Designing a minibinder against sirohydrochlorin cobaltochelatase

The starting design is a 74-residue helical minibinder that lies against sirohydrochlorin cobaltochelatase from Enterobacteriaceae, using three helices and a loop.

Starting binder: SRVFSKEELLDFLKKNFGNEEEQIKFFKKFLKKNFGLDDDFDFDSDDISEFLDDDDERAIFTSYVEEYIAYLNS

Target: MKKALLVVSFGTSYHDTCEKNIVACERDLAASCPDRDLFRAFTSGMIIRKLRQRDGIDIDTPFQALQKLAAQGYQDVAIQSLHIINGDEYEKIVREVQTLRPLFTRLTLACRC

Co-folded model of the target and the binder:
């Protein structure tokens, strides 16, 4: 069974200190889960649009990433959010997880850090 | 309290901060506090407008603006 780790953050434009911190957190999380393939999603539509328009880089929302993972055969997906400062943002992820759960054998949302 | 419209929030920025540079500076402080983004984040006024199109993100900024107004009146 293919296993994934989806690391969710607000996002970054790749040229700031926040990008360095996100990458470091992703590497630490991936090292702790060697049986999982690492994937990234951003919650900010603004950042996603900026990356696509400026740099030609496509990055998924959590909803889009989960749909793609299911299509790629990932049946055990663990989701870790990096920025749980705002409860409304977290609750949106919870709702999306509930909607998409039937596509997976196991879909787990980690507790806030 | 209610979520302010995009137009109300853009009007707030225009009335409270005299130029685009100061509006961006205020918005970056919001992003840093709520999402951990640093001051060197690549951001302009079109990005403010796009951010405020999202209802959930606009609600977070509304709360920040309300806190700022309360601070000014304290």

Every structure here is predicted, and every effect on binding is computed from those structures rather than measured.

Binder F35, L37 and F51 gather around target F10, while binder F41, F43 and F51 meet target M46. Binder D42, D47 and E50 form salt bridges with target R54, K50 and R49, respectively. The binder's fourth helix faces target N86, E89 and K92. Each step edits the parent sequence, meaning the best binder so far.

1. The edit is F to W at position 51, in the third helix, where phenylalanine touches target F10 and M46. It is predicted to hurt binding badly. No reliable pose emerges, possibly because the larger ring does not fit.

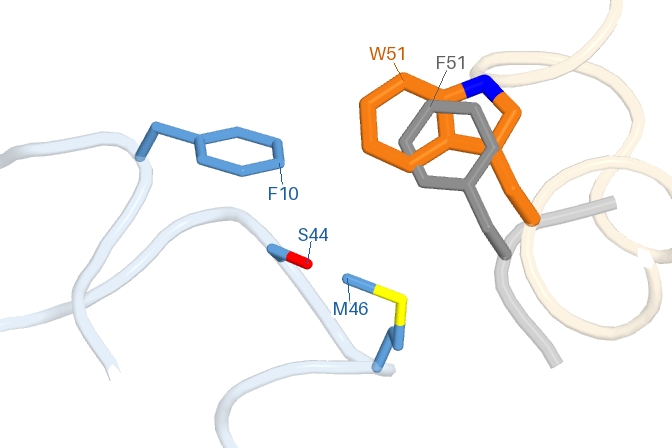
F to W at position 51 beside target F10, S44 and M46, with the old side chain gray, the new one orange and target residues blue. Here and below, any dashes link polar atoms that lie close in one sampled model; the text follows the consensus of the predictions, so the two can differ.

2. Swap in F to Y at position 51, against the same target F10 and M46, and the binder ends up much weaker in prediction. Its placement is uncertain. Tyrosine adds only a hydroxyl, which may be costly to bury among nonpolar groups.

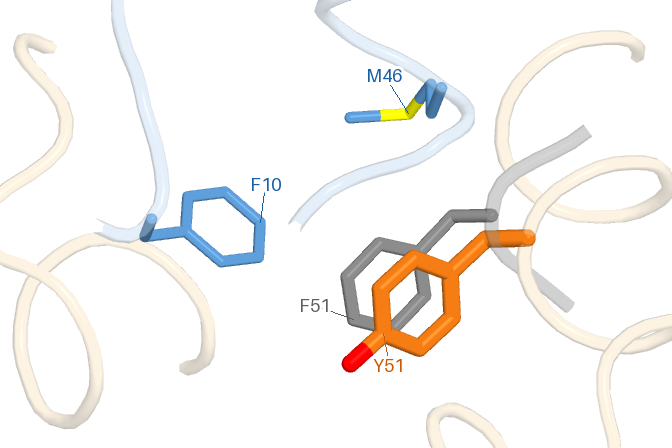
F to Y at position 51, with target F10 and M46.

3. The edit E to Q at position 57, in the fourth helix, removes a negative charge near target E89. Computationally, this binder compares very unfavorably with the parent sequence. It has no dependable pose, and the contacts do not explain why relieving a repulsion should hurt.

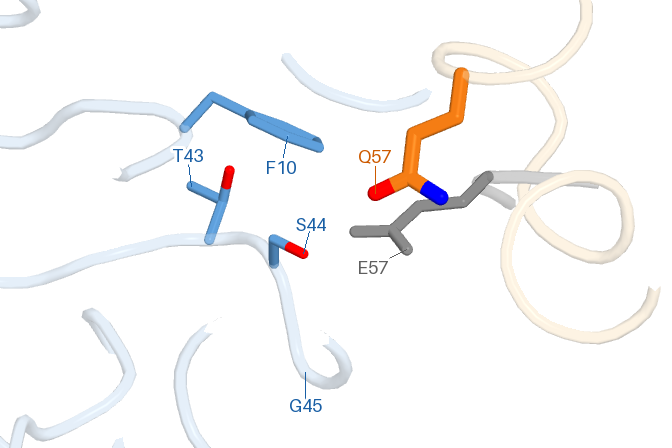
E to Q at position 57, with target F10, T43, S44 and G45.

4. The edit E to R at position 57 reverses that charge beside target E89. The bottom line is much poorer predicted binding. No salt bridge can be established from the uncertain pose, and the glutamate may have a role its contacts do not reveal.

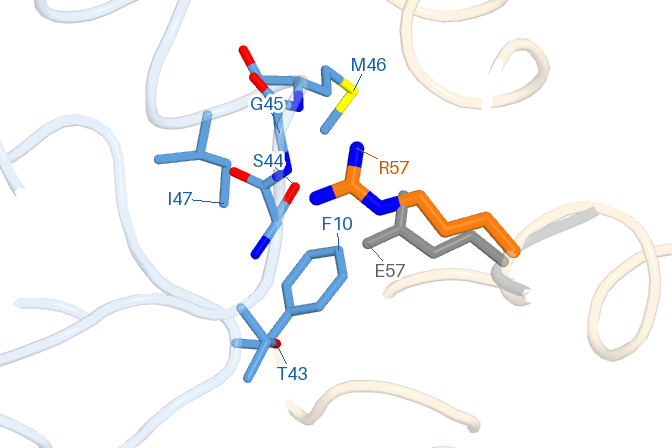
E to R at position 57, overlaid on the earlier pose near target F10 and T43 to I47.

5. The edit D to P at position 44 replaces a loop residue that only grazes target K50. It is classed as reducing predicted affinity. The pose is unresolved; proline may restrict the loop, or the lost charge may matter.

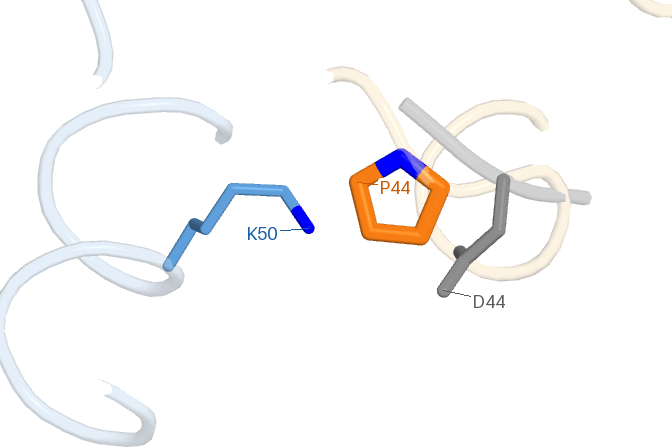
D to P at position 44, overlaid on the earlier pose near target K50.

6. The edit E to D at position 50 shortens the third-helix acid paired with target R49. Predicted affinity goes up, and this becomes the parent sequence. Aspartate keeps the salt bridge and also touches target M46, suggesting a closer fit.

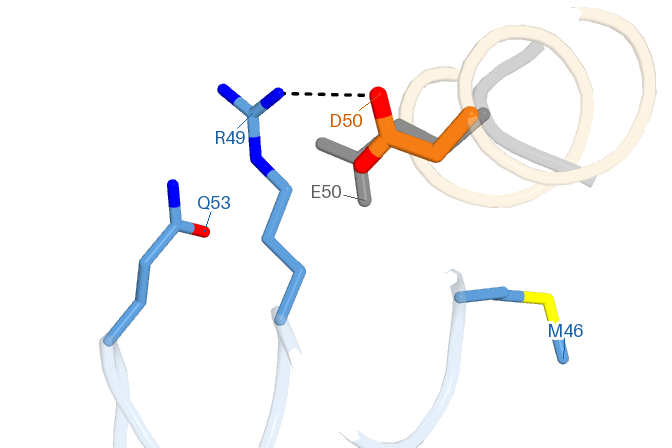
E to D at position 50, with target M46, R49 and Q53.

7. This step combines N to D at position 34, D to S at 38, D to Y at 40 and E to I at 57. Binder N34 brushes target I85 and N86, binder D38 and D40 contact target T17, the latter also target D16, and binder E57 lies near target E89. The set is predicted to hurt binding greatly. No trustworthy pose remains, as with the other edits at position 57, but any of the four could contribute.

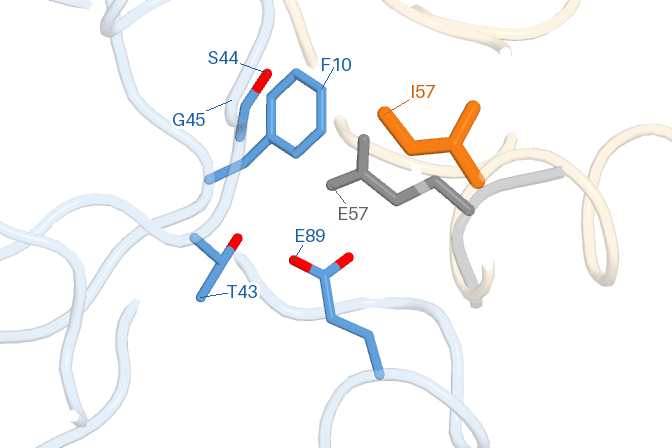
E to I at position 57, overlaid on the earlier pose near target F10, G45 and E89.

8. The edits are F to Q at position 41, F to I at 43, D to W at 50 and D to M at 56. Binder F41 rests on target T12, S13, M46 and I47, binder F43 touches target M46, and the two acids pair with target R49 and K92. Swap these in and the modelled binder ends up much stronger, becoming the parent sequence. Binder Q41 hydrogen-bonds to target T12 and S13, and binder I43 still meets target M46. Binder W50 covers target G45, M46 and R49, while binder M56 lies along target D88, E89 and K92. Elsewhere, binder F27 reaches target M46, binder D42 makes a backbone hydrogen bond with target S13, and binder D46 pairs with target R49. Polar pairing and broader packing plausibly both help, though no edit is isolated.

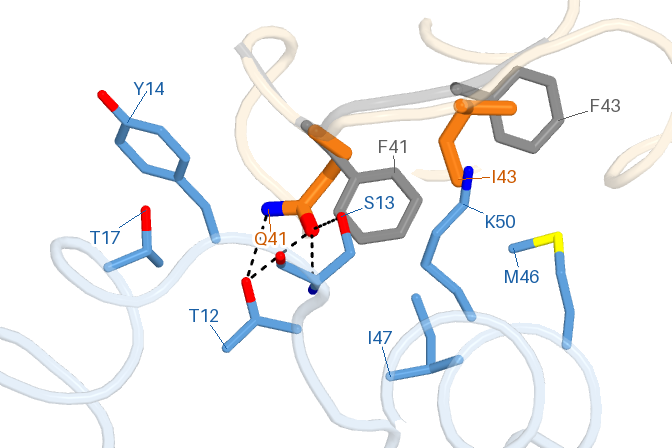
F to Q at position 41 and F to I at 43, with target T12, S13, M46 and I47.

9. This step makes L to N at position 31, D to N at 38, D to K at 40 and W to R at 50. On the target, the leucine touches F10 and M46, the first aspartate skims T17 and N21, the second meets Y14, and the tryptophan covers G45, M46 and R49. Computed binding falls far below that of the parent sequence. The placement is unreliable; lost nonpolar packing and positive charge near target R49 are possible causes.

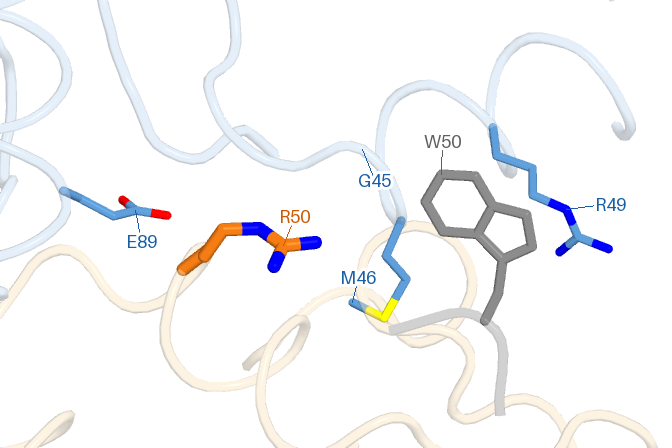
W to R at position 50, overlaid on the earlier pose near target G45, M46, R49 and E89.

10. The edit I to H at position 60 changes a fourth-helix residue resting on target N86. The result is poorer predicted binding. Histidine touches target D88 instead, and binder L31 loses target F10, suggesting that the ring shifts how the helices sit.

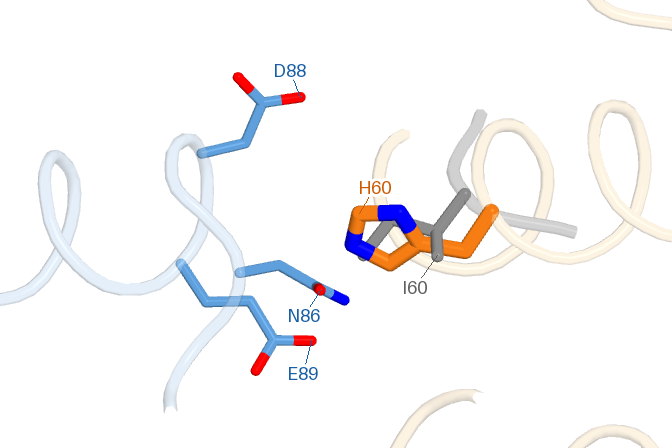
I to H at position 60, with target N86, D88 and E89.

11. The edits are L to V at position 37, Q to E at 41, W to E at 50 and M to A at 56. The old side chains meet target F10, T12 and S13, the M46 patch, and the K92 patch, respectively. The set rates as strongly reducing predicted affinity. Valine and binder E41 keep their predecessors' contacts, but binder E50 holds only target R49, and alanine only target K92. Reduced packing may outweigh the new salt bridges, binder E50 to target R49 and binder D54 to target K92.

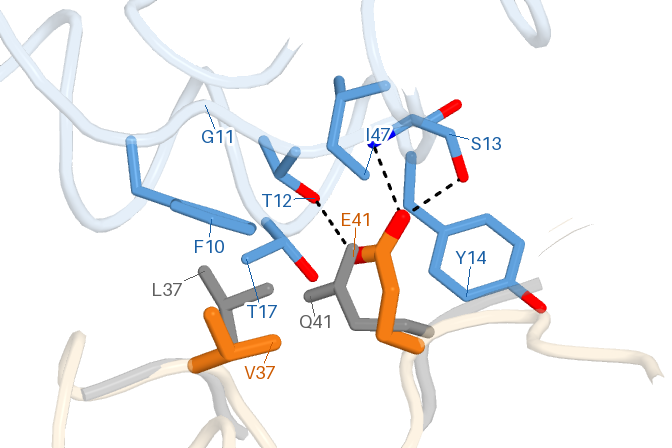
Q to E at position 41 and L to V at 37, with target F10 to Y14 and I47.

12. This step combines F to W at position 27, L to F at 31, N to T at 34 and L to I at 37. The nonpolar originals collectively touch target F10 and M46, while the asparagine grazes target I85 and N86. Predicted affinity drops sharply. No clear pose results, perhaps because larger rings crowd the second helix.

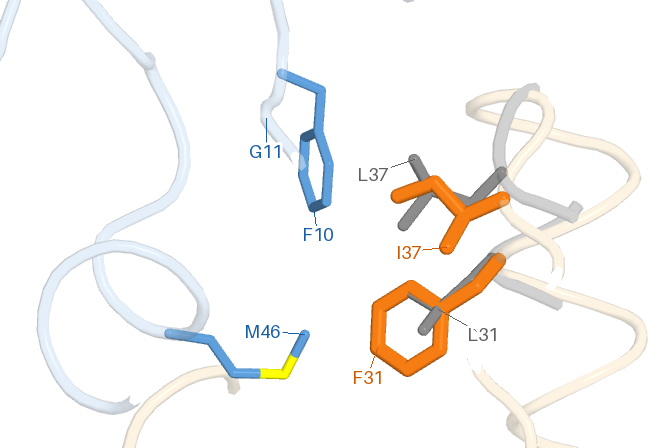
L to I at position 37 and L to F at 31, with target F10, G11 and M46.

13. The edit F to K at position 27 replaces a second-helix ring touching target M46. It is expected to hurt binding severely. The binder cannot be placed reliably; a charge here may disrupt the nonpolar interface or the binder's own core.

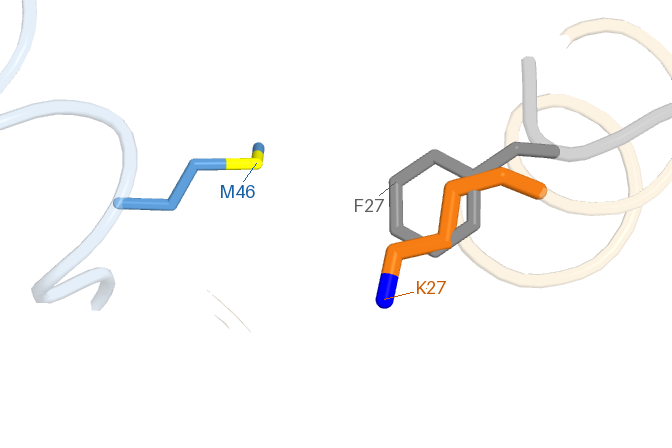
F to K at position 27, with target M46.

14. Swap in L to A at position 37, a loop contact with target F10, and the binder ends up stronger in prediction. This becomes the parent sequence. Alanine still touches target F10, and binder Q41 gains a hydrogen bond to the backbone of target G11. The smaller side chain may let the loop settle closer.

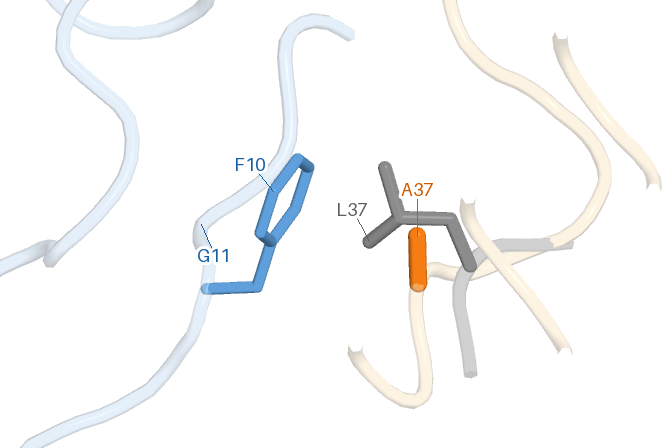
L to A at position 37, with target F10 and G11.

15. The edit F to L at position 51 removes a ring that now rests on target M46. Computationally, this binder compares unfavorably with the parent sequence. Leucine keeps that contact and binder F35 gains target H83 and N86, but binder F27 loses target M46. Taken with steps 1 and 2, this suggests a site fitted to phenylalanine.

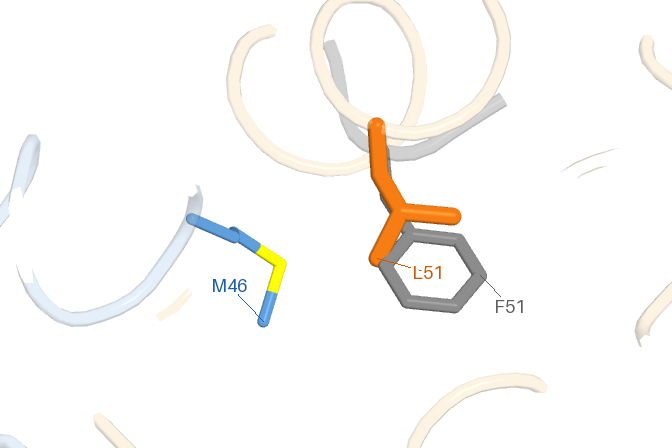
F to L at position 51, with target M46.

16. The edits are F to Y at position 35, Q to E at 41, M to A at 56 and I to V at 60. The originals touch target F10, G11 to S13, the K92 patch, and N86 and D88, respectively. The net effect is far poorer predicted binding. Tyrosine retains target F10, but glutamate lacks the bond to target G11, alanine merely brushes target D88, and valine loses target N86. Two edits recur from step 11, making them suspects without separating their effects.

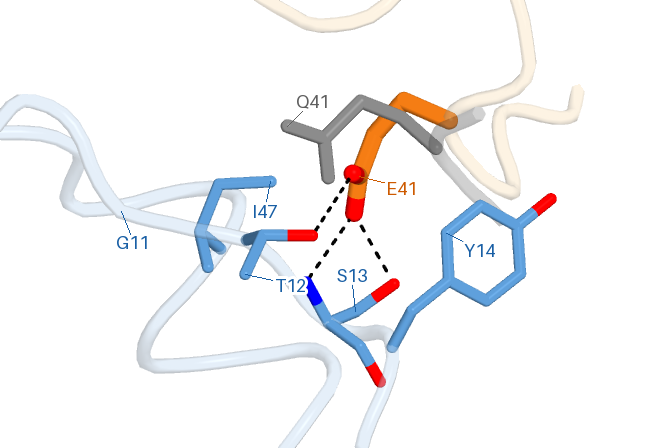
Q to E at position 41, with target G11 to Y14 and I47.

17. The edit L to Y at position 31 enlarges a second-helix contact with target F10. It counts as greatly reducing modelled affinity. Tyrosine adds contact with target M46 and a hydrogen bond to target S44, yet binder Q41 loses target G11. The bulk may displace the neighboring loop.

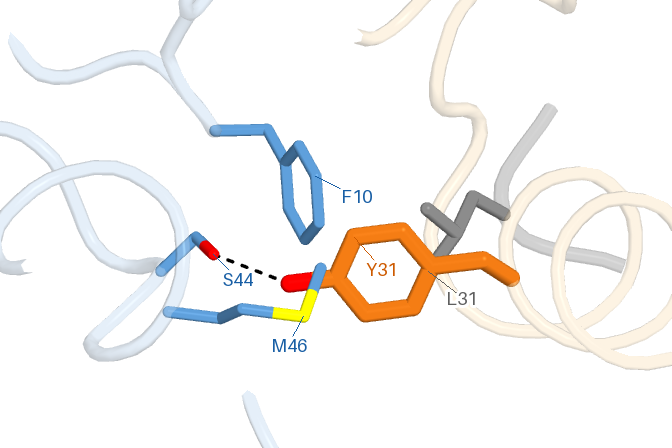
L to Y at position 31, with target F10, S44 and M46.

18. The edit D to E at position 42 lengthens a loop residue that has a backbone hydrogen bond with target S13, touches target Y14 and K50, and pairs with target R54. Predicted affinity falls steeply. Only the contact with target K50 disappears, which hardly explains so large a change.

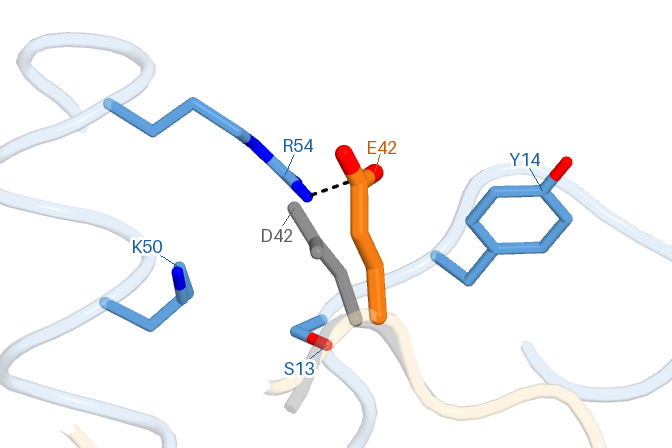
D to E at position 42, with target S13, Y14, K50 and R54.

The best design comes from step 14 and is predicted to bind far better than the start. It carries A37, Q41, I43, W50 and M56, with tryptophan superseding the aspartate of step 6.

Final binder: SRVFSKEELLDFLKKNFGNEEEQIKFFKKFLKKNFGADDDQDIDSDDISWFLDDDMERAIFTSYVEEYIAYLNS

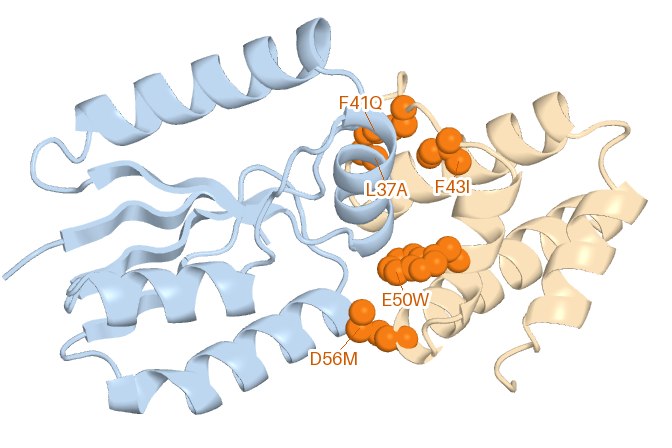
The final complex, with the target pale blue, the binder pale orange and side chains that differ from the start as orange spheres.

The predictions favor a closely fitted nonpolar surface over target F10 and M46, supplied by binder F27, L31, F35 and F51, with a small alanine at 37. They also favor, as a group, binder Q41 for hydrogen bonds to target G11 and S13, and binder I43, W50 and M56 for packing. Acids at binder positions 42, 44, 46 and 47 complement target R49, K50 and R54, with aspartate preferred to glutamate at 42. Binder I60 is favored over histidine, and binder E57 is best kept despite its like-charged neighbor. The predictions discourage replacing binder F51, or introducing lysine at 27, tyrosine at 31 or proline at 44.